A binder for this site on a MarR family transcriptional regulator faces a mixed chemical problem: it must cover greasy side chains while accommodating the arginines, carboxylates and hydroxyls scattered among them. The structures and outcomes here are computer predictions, with no binding measured.

Target sequence: MSITIDTNTFGFLLTDLARLIRADLDQRIVDEGIGLTPGEARTLLHAARAGEVRQNVLADRMGLEAMTLSTYVDRLEDRGLVQRVSDPSDRRAKLVRLTPAADEALQAIMRATAAVRGRAREGLSEEEWETLRQLLQKVRLNFSPAAEESGRE

The starting design, a three-helix minibinder, is the first reference, meaning the best design so far: GEEEENELAEELAFQILDMDFKLDDAEDLFRDGAPELLPKIKKLKKFFKKFYDEFYENASGEDIEILLEEYYEFKDQFKKIMKAYKEYKKEKEQ

Computed backbone of the complex, before any changes:
Amino acid sequence: MSITIDTNTFGFLLTDLARLIRADLDQRIVDEGIGLTPGEARTLLHAARAGEVRQNVLADRMGLEAMTLSTYVDRLEDRGLVQRVSDPSDRRAKLVRLTPAADEALQAIMRATAAVRGRAREGLSEEEWETLRQLLQKVRLNFSPAAEESGRE
Amino acid sequence: GEEEENELAEELAFQILDMDFKLDDAEDLFRDGAPELLPKIKKLKKFFKKFYDEFYENASGEDIEILLEEYYEFKDQFKKIMKAYKEYKKEKEQ
């Protein structure tokens, strides 16, 4: 007799949701018709949210290898949507900066992310949705470097 | 036991998610950077999609050791394609 694996555990739910949400976002980005691949669009969005940061920081935040991120930034720069600028604190480092030309693409991407959120909250009240967000933030704090350091002490 | 199998299955779920994202990024990379390799990555993506659909539909009742062996085979194939991509880029830069 086969042993039943519970696919509703915390880990299974998180990984399944991450996959489903990214797939929905990527399709909506394609549907916006802005001429960017989903990877390019996600890179632009992360760069906008991070502000001016070094490429390696952006790669780390996105979970991307340096070569993959560099390729996305190259393509966005070729389209005039971002530019690399020198870091004032270290000439050898480059920061990723959005140009004004990125505004239209960014607005389209933000519409797609808002639509994903709208789909995700279907069937939930505003209060239930806010509670879910707060609970997830609390769980995330348990994995922060500060929380790990305190637990070891 | 059943608890240990669930832990292995959850770990595999995280690896599947990671591989799915890496395959998408490789397709984006290959489109302009190595178009000759694009069919290989698209074929691997197609087979991997069948694997993870089956994993999430049928994880209960499946032998986790068999699923891990199948996943490692995909991982090895992906590594070979990425190695070919890196070699392709070195030759093109000359």

## Step 1: positions 17, 29 and 59

What happens with L17H and L29E in the binder's first helix, plus A59I in a loop? The modelled interface deteriorates sharply. Binder H17 keeps target A18 but loses T15 and R19. Binder E29 hydrogen-bonds to target T68 but gives up its backbone bond to R75, while I59 settles against target I5. Replacing nonpolar packing with polar groups may be the cost.

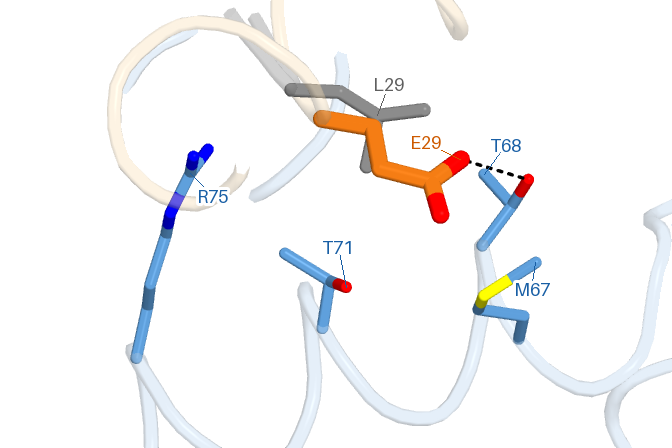
L29E near target M67, T68, T71 and R75, with the old side chain gray, the new orange and the target blue. Only one of the repeated predictions is pictured each time, with dashes for its possible hydrogen bonds; a bond that most other predictions lack is treated as absent in the text.

## Step 2: positions 2, 14, 21 and 86

How do E2A, F14Y, F21H and, in the third helix, K86E fare? There is little change, so the reference stays. Binder A2 leaves target I3, and Y14 keeps target T15 but not G11. Binder H21 still lies against target R22 and adds a hydrogen bond, perhaps offsetting those losses.

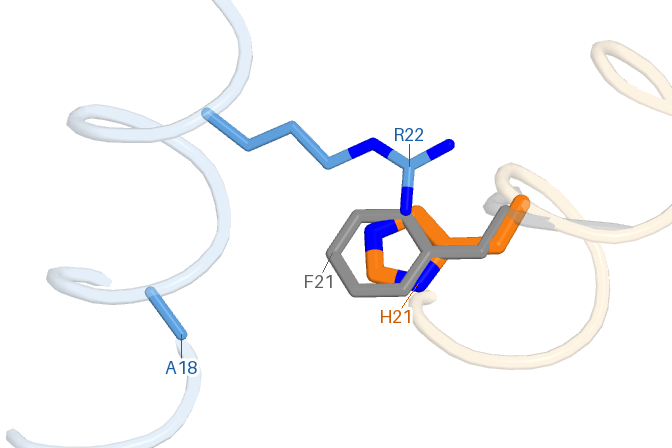
F21H beside target A18 and R22.

## Step 3: positions 10, 14, 25 and 61

What follows from E10K, F14L, D25G and G61K? A severe deterioration follows, leaving no reliable placement of the binder. Binder E10 and D25 ordinarily hydrogen-bond to target T9 and Y72. Glycine lacks the side chain for this and tends to destabilize helices, though any of the substitutions could be responsible.

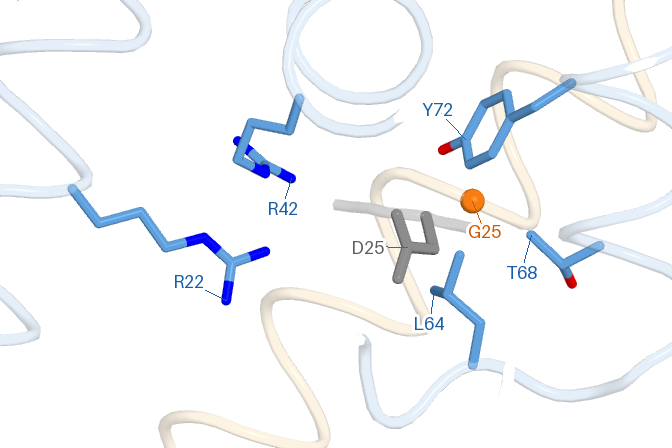
The D25G site with target R22, R42, L64, T68 and Y72.

## Step 4: positions 29, 56 and 62

What do L29P, Y56F in the second helix, and E62D do? Together they make the modelled interface deteriorate. Binder F56 lacks the hydroxyl that bonded to target T15, and it loses touch with target D16. Binder P29 retains target T68 and T71 but not the backbone bond to R75, and proline may strain the helix.

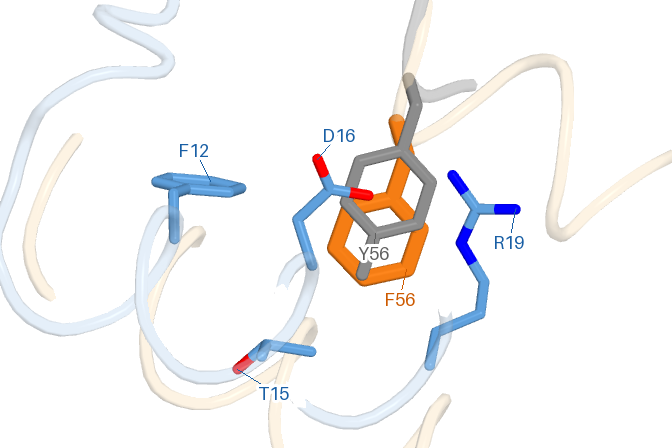
Y56F among target F12, T15, D16 and R19.

## Step 5: positions 2, 5 and 32

Where do E2M, E5M and D32N lead? The modelled interface holds steady. Binder M2 shifts from target I3 to T4 as M5 takes up I3, and N32 only grazes target R75. Contact with the target's N-terminal tail seems mostly to be redistributed.

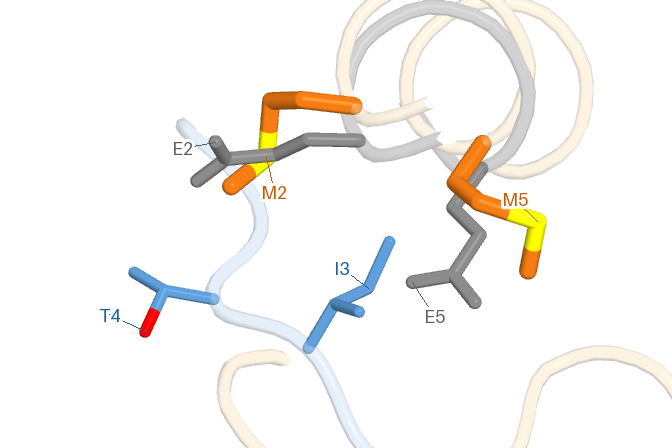
E5M and E2M by target I3 and T4.

## Step 6: positions 6, 10, 14 and 55

What comes of N6A, E10S, F14N and F55V? The modelled interface deteriorates. Binder S10 no longer reaches target T9 or F12, and N14 merely brushes target T15, although V55 still meets target F12. The smaller side chains probably leave this patch poorly covered.

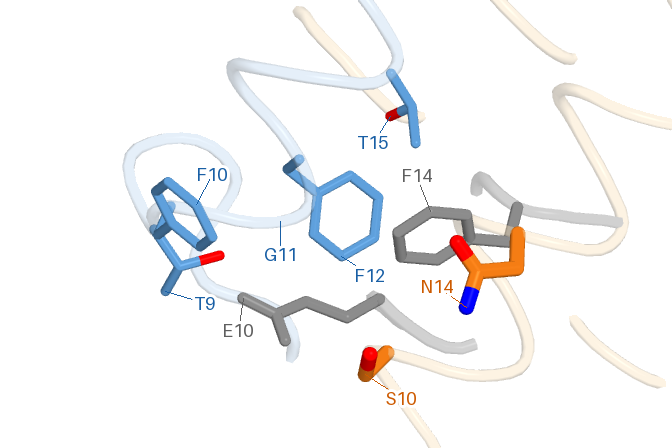
E10S and F14N near target T9 to F12 and T15.

## Step 7: positions 10, 24, 31 and 61

How does the design respond to E10H, D24S, R31H and G61A? It performs much as the reference does. Binder H10 trades the bond to target T9 for contact with G11, keeping F12. Binder S24 removes a charge close to target D26, and A61 preserves backbone pairing with target I3. Gains and losses may cancel.

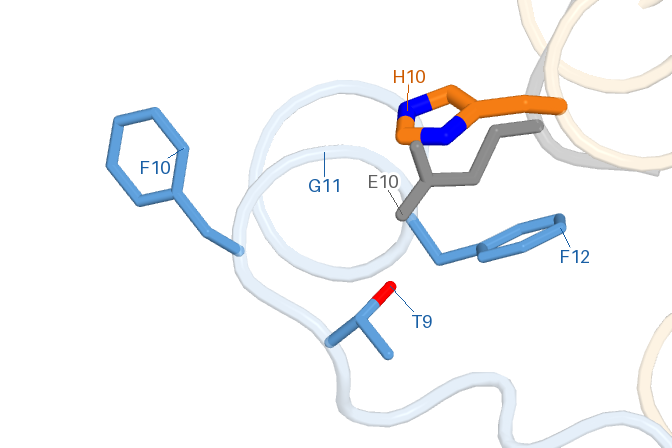
E10H alongside target T9 to F12.

## Step 8: position 17

What does L17T do alone? It makes no appreciable difference. Binder T17 loses target A18, keeps R19 and hydrogen-bonds to the backbone of T15, while binder Y56 loses its own bond to that residue. A small polar side chain is evidently tolerated here.

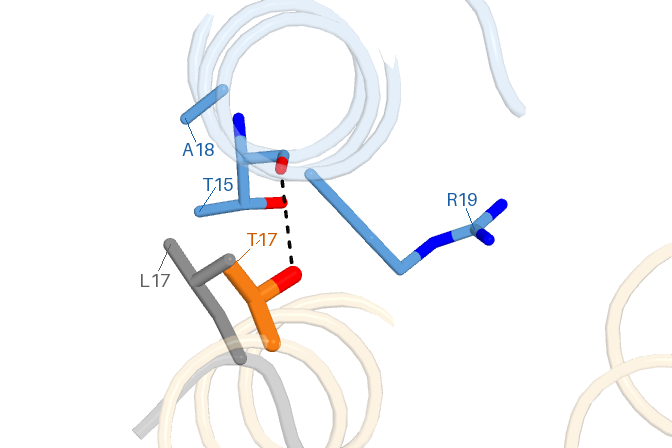
L17T facing target T15, A18 and R19.

## Step 9: positions 6, 21 and 32

What is the effect of N6P, F21I and D32N? The modelled interface is essentially unchanged. Binder I21 moves from target R22 to R19, N32 bonds to target E40, and binder E10 lets go of target T9. Position 21 apparently needs no ring.

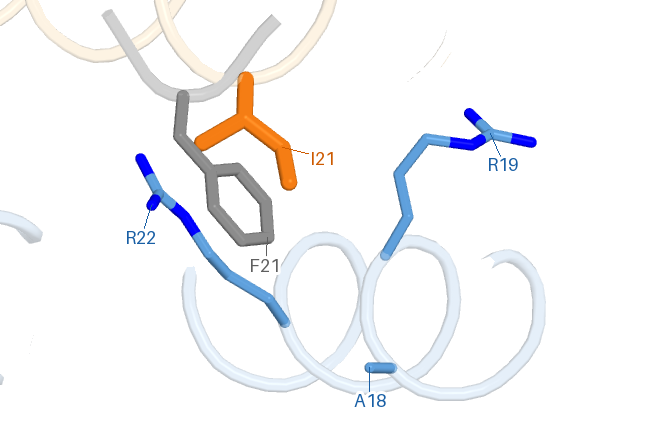
F21I near target A18, R19 and R22.

## Step 10: position 28

What happens with D28T, late in the first helix? The modelled interface deteriorates drastically, and no dependable pose remains. Binder D28 hydrogen-bonds to target T37, Y72 and the backbone of G39. Threonine, neutral and branched near the backbone, presumably cannot reproduce that carboxylate's network.

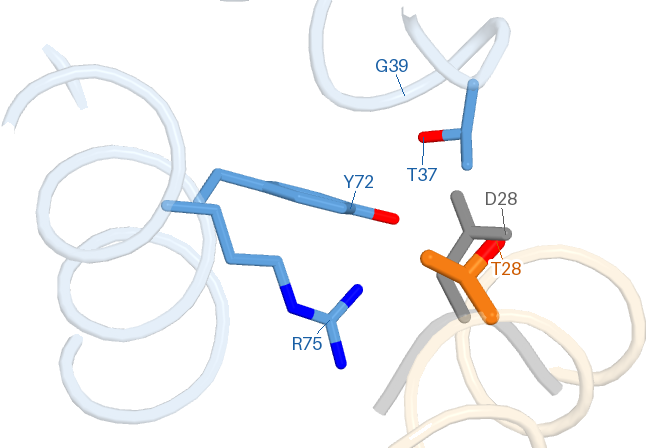
The D28T site with target T37, G39, Y72 and R75.

## Step 11: positions 2, 10, 20 and 52

How do E2H, E10Y, D20E and Y52I work out? The result is a deterioration. Binder H2 leaves target I3, Y10 keeps target F12 without the T9 bond, and binder D28 loses its bond to target T37. Binder E20 gains a salt bridge to target R19, which I52 still touches. The contacts single out no cause.

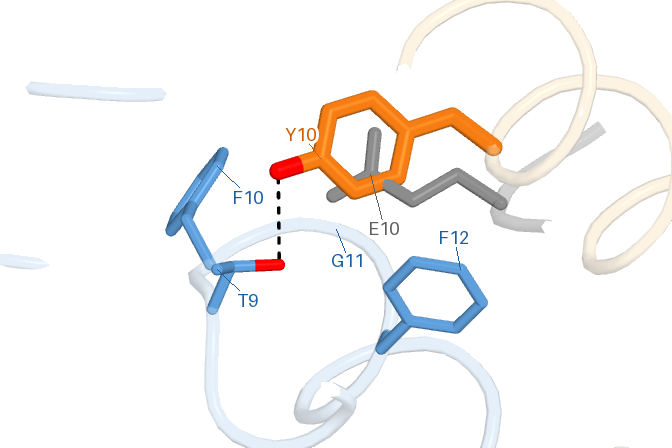
E10Y next to target T9 to F12.

## Step 12: position 29

What does L29V bring? The modelled interface improves, and this design becomes the reference. Binder V29 still rests on target T68 and T71, while neighboring D28 exchanges its bond to target G39 for a salt bridge with R75. A compact nonpolar side chain may let the helix seat better, without glutamate's charge or proline's backbone constraint.

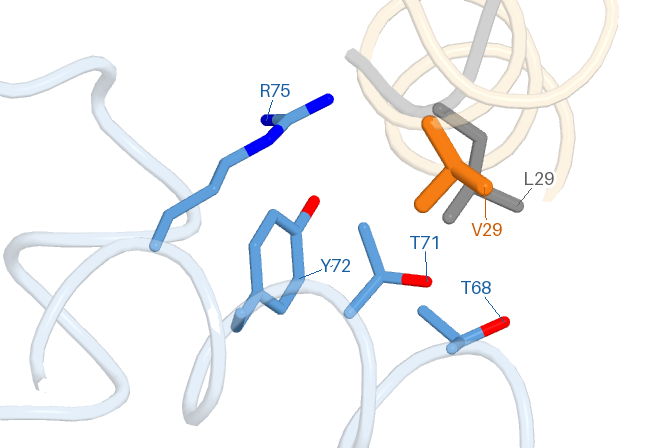
L29V with target T68, T71, Y72 and R75.

## Step 13: positions 5, 6, 61 and 89

What follows when E5A, N6Q, G61V and K89L are added? The modelled interface improves, and all are carried forward. Binder V61 lies against target I3 and pairs with its backbone, where the reference's glycine only skims it. Binder Q6 keeps a bond to the backbone of target D6, A5 withdraws from target I3, and L89 gives target M67 a nonpolar partner. The credit cannot be divided.

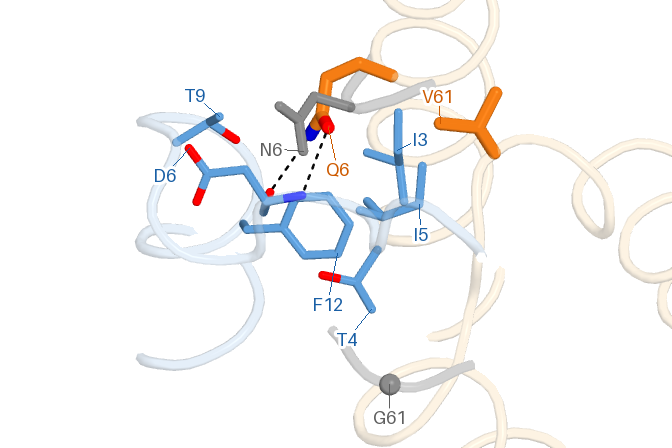
N6Q and G61V by target I3 to D6, T9 and F12.

## Step 14: position 61

How does V61D compare? The two are about level, so valine stays. Binder D61 preserves the backbone pairing and adds a bond to the backbone of target I3, though binder F14 loses target G11 and T15. The pairing may matter more than a greasy side chain.

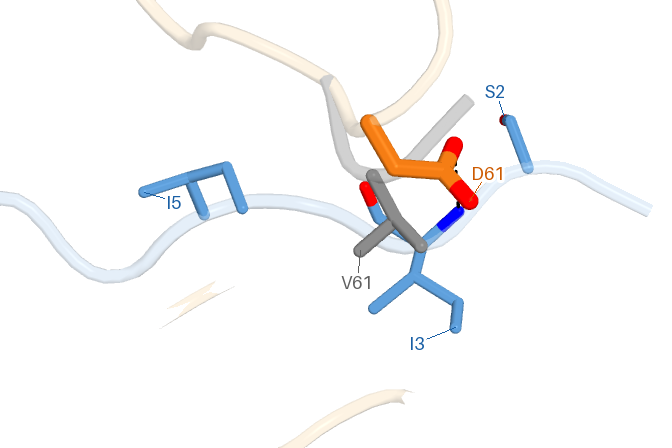
V61D near target S2, I3 and I5, with the old binder overlaid on the new pose.

## Step 15: positions 5, 10 and 21

What results from A5M, E10D and F21Y? With these, the modelled interface deteriorates. Binder M5 finds no lasting partner, while D10 bonds to target T9. Binder Y21 bonds to the backbone of target A18 but loses R19 and its backbone bond to R22. These exchanges do not clearly explain the decline.

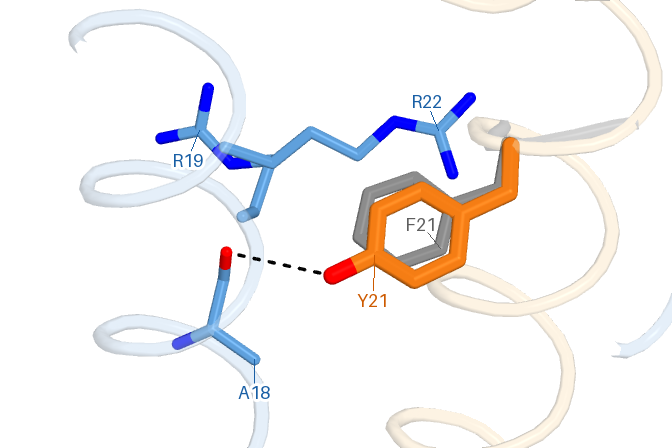
F21Y beside target A18, R19 and R22.

## Step 16: position 32

What does the charge reversal D32K do? The modelled interface stays much the same, and aspartate is kept. Either side chain makes only glancing contact with target R75, probably too little for charge to matter.

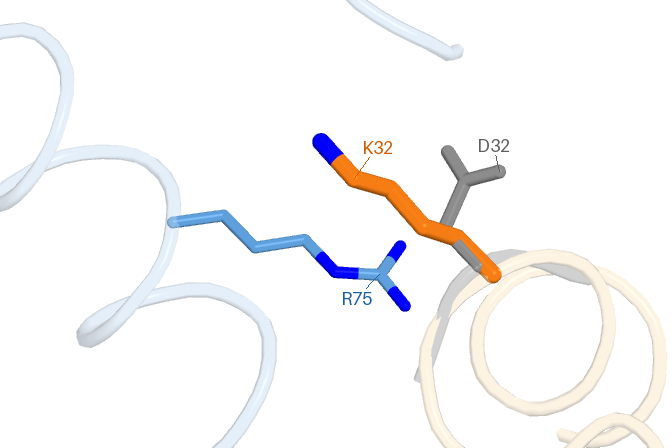
D32K near target R75.

## Step 17: positions 2, 20 and 56

Where do E2I, D20E and Y56K take the design? They improve the modelled interface and enter the reference. Binder I2 maintains contact with target I3, the longer E20 forms a salt bridge to target R19, and K56 leaves target F12 to pair with D16. Complementary charges plausibly help, though D20E also appears in the unsuccessful step 11.

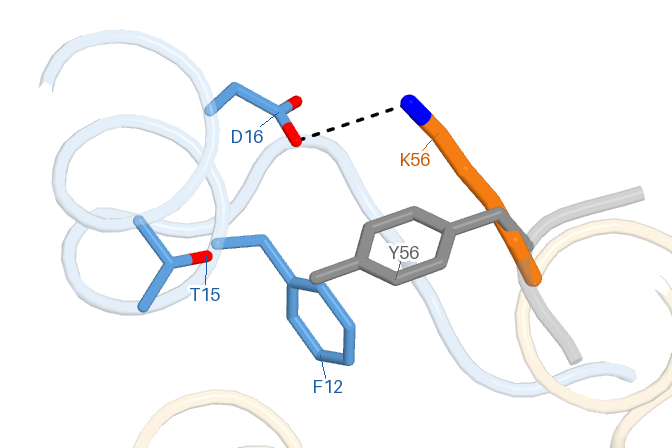
Y56K with target F12, T15 and D16.

## What the target favors

The best design overall comes from step 17, with a confidently predicted interface far better than the starting one: GIEEAQELAEELAFQILDMEFKLDDAEDVFRDGAPELLPKIKKLKKFFKKFYDEFKENASVEDIEILLEEYYEFKDQFKKIMKAYKEYLKEKEQ

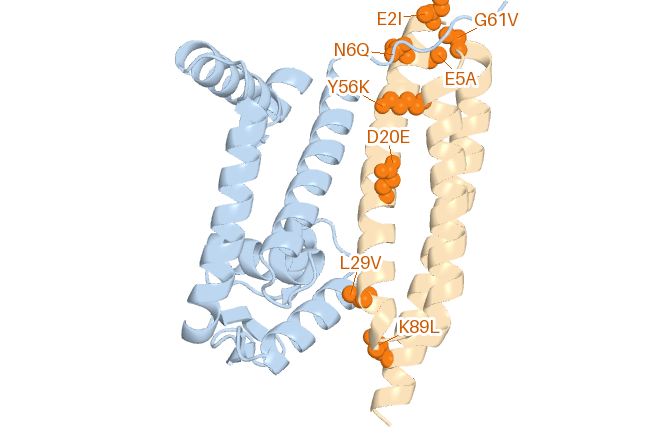
The final complex, with the target pale blue, the binder pale orange and side chains changed from the start as orange spheres.

The predictions favor aspartate at binder position 28, bonding to target T37 and Y72, followed by a compact valine at 29 against target T68 and T71. These have the clearest support, from single substitutions. Binder D25 also bonds to target Y72 and, in the final model, pairs with R22 and R42.

Elsewhere, the favored design covers target F12 with binder A9, E10, A13 and F55, and target T15 with binder F14 and L17. Binder E20 and K56 complement target R19 and D16. The backbone at binder positions 59 and 61 pairs with target I5 and I3, and binder Y85 and L89 cover target M67.

Binder positions 2 and 32 appear permissive. The predictions argue most directly against threonine at 28. On evidence from combined substitutions only, they also discourage glycine at 25, glutamate or proline at 29, and shrinking positions 10 and 14 together.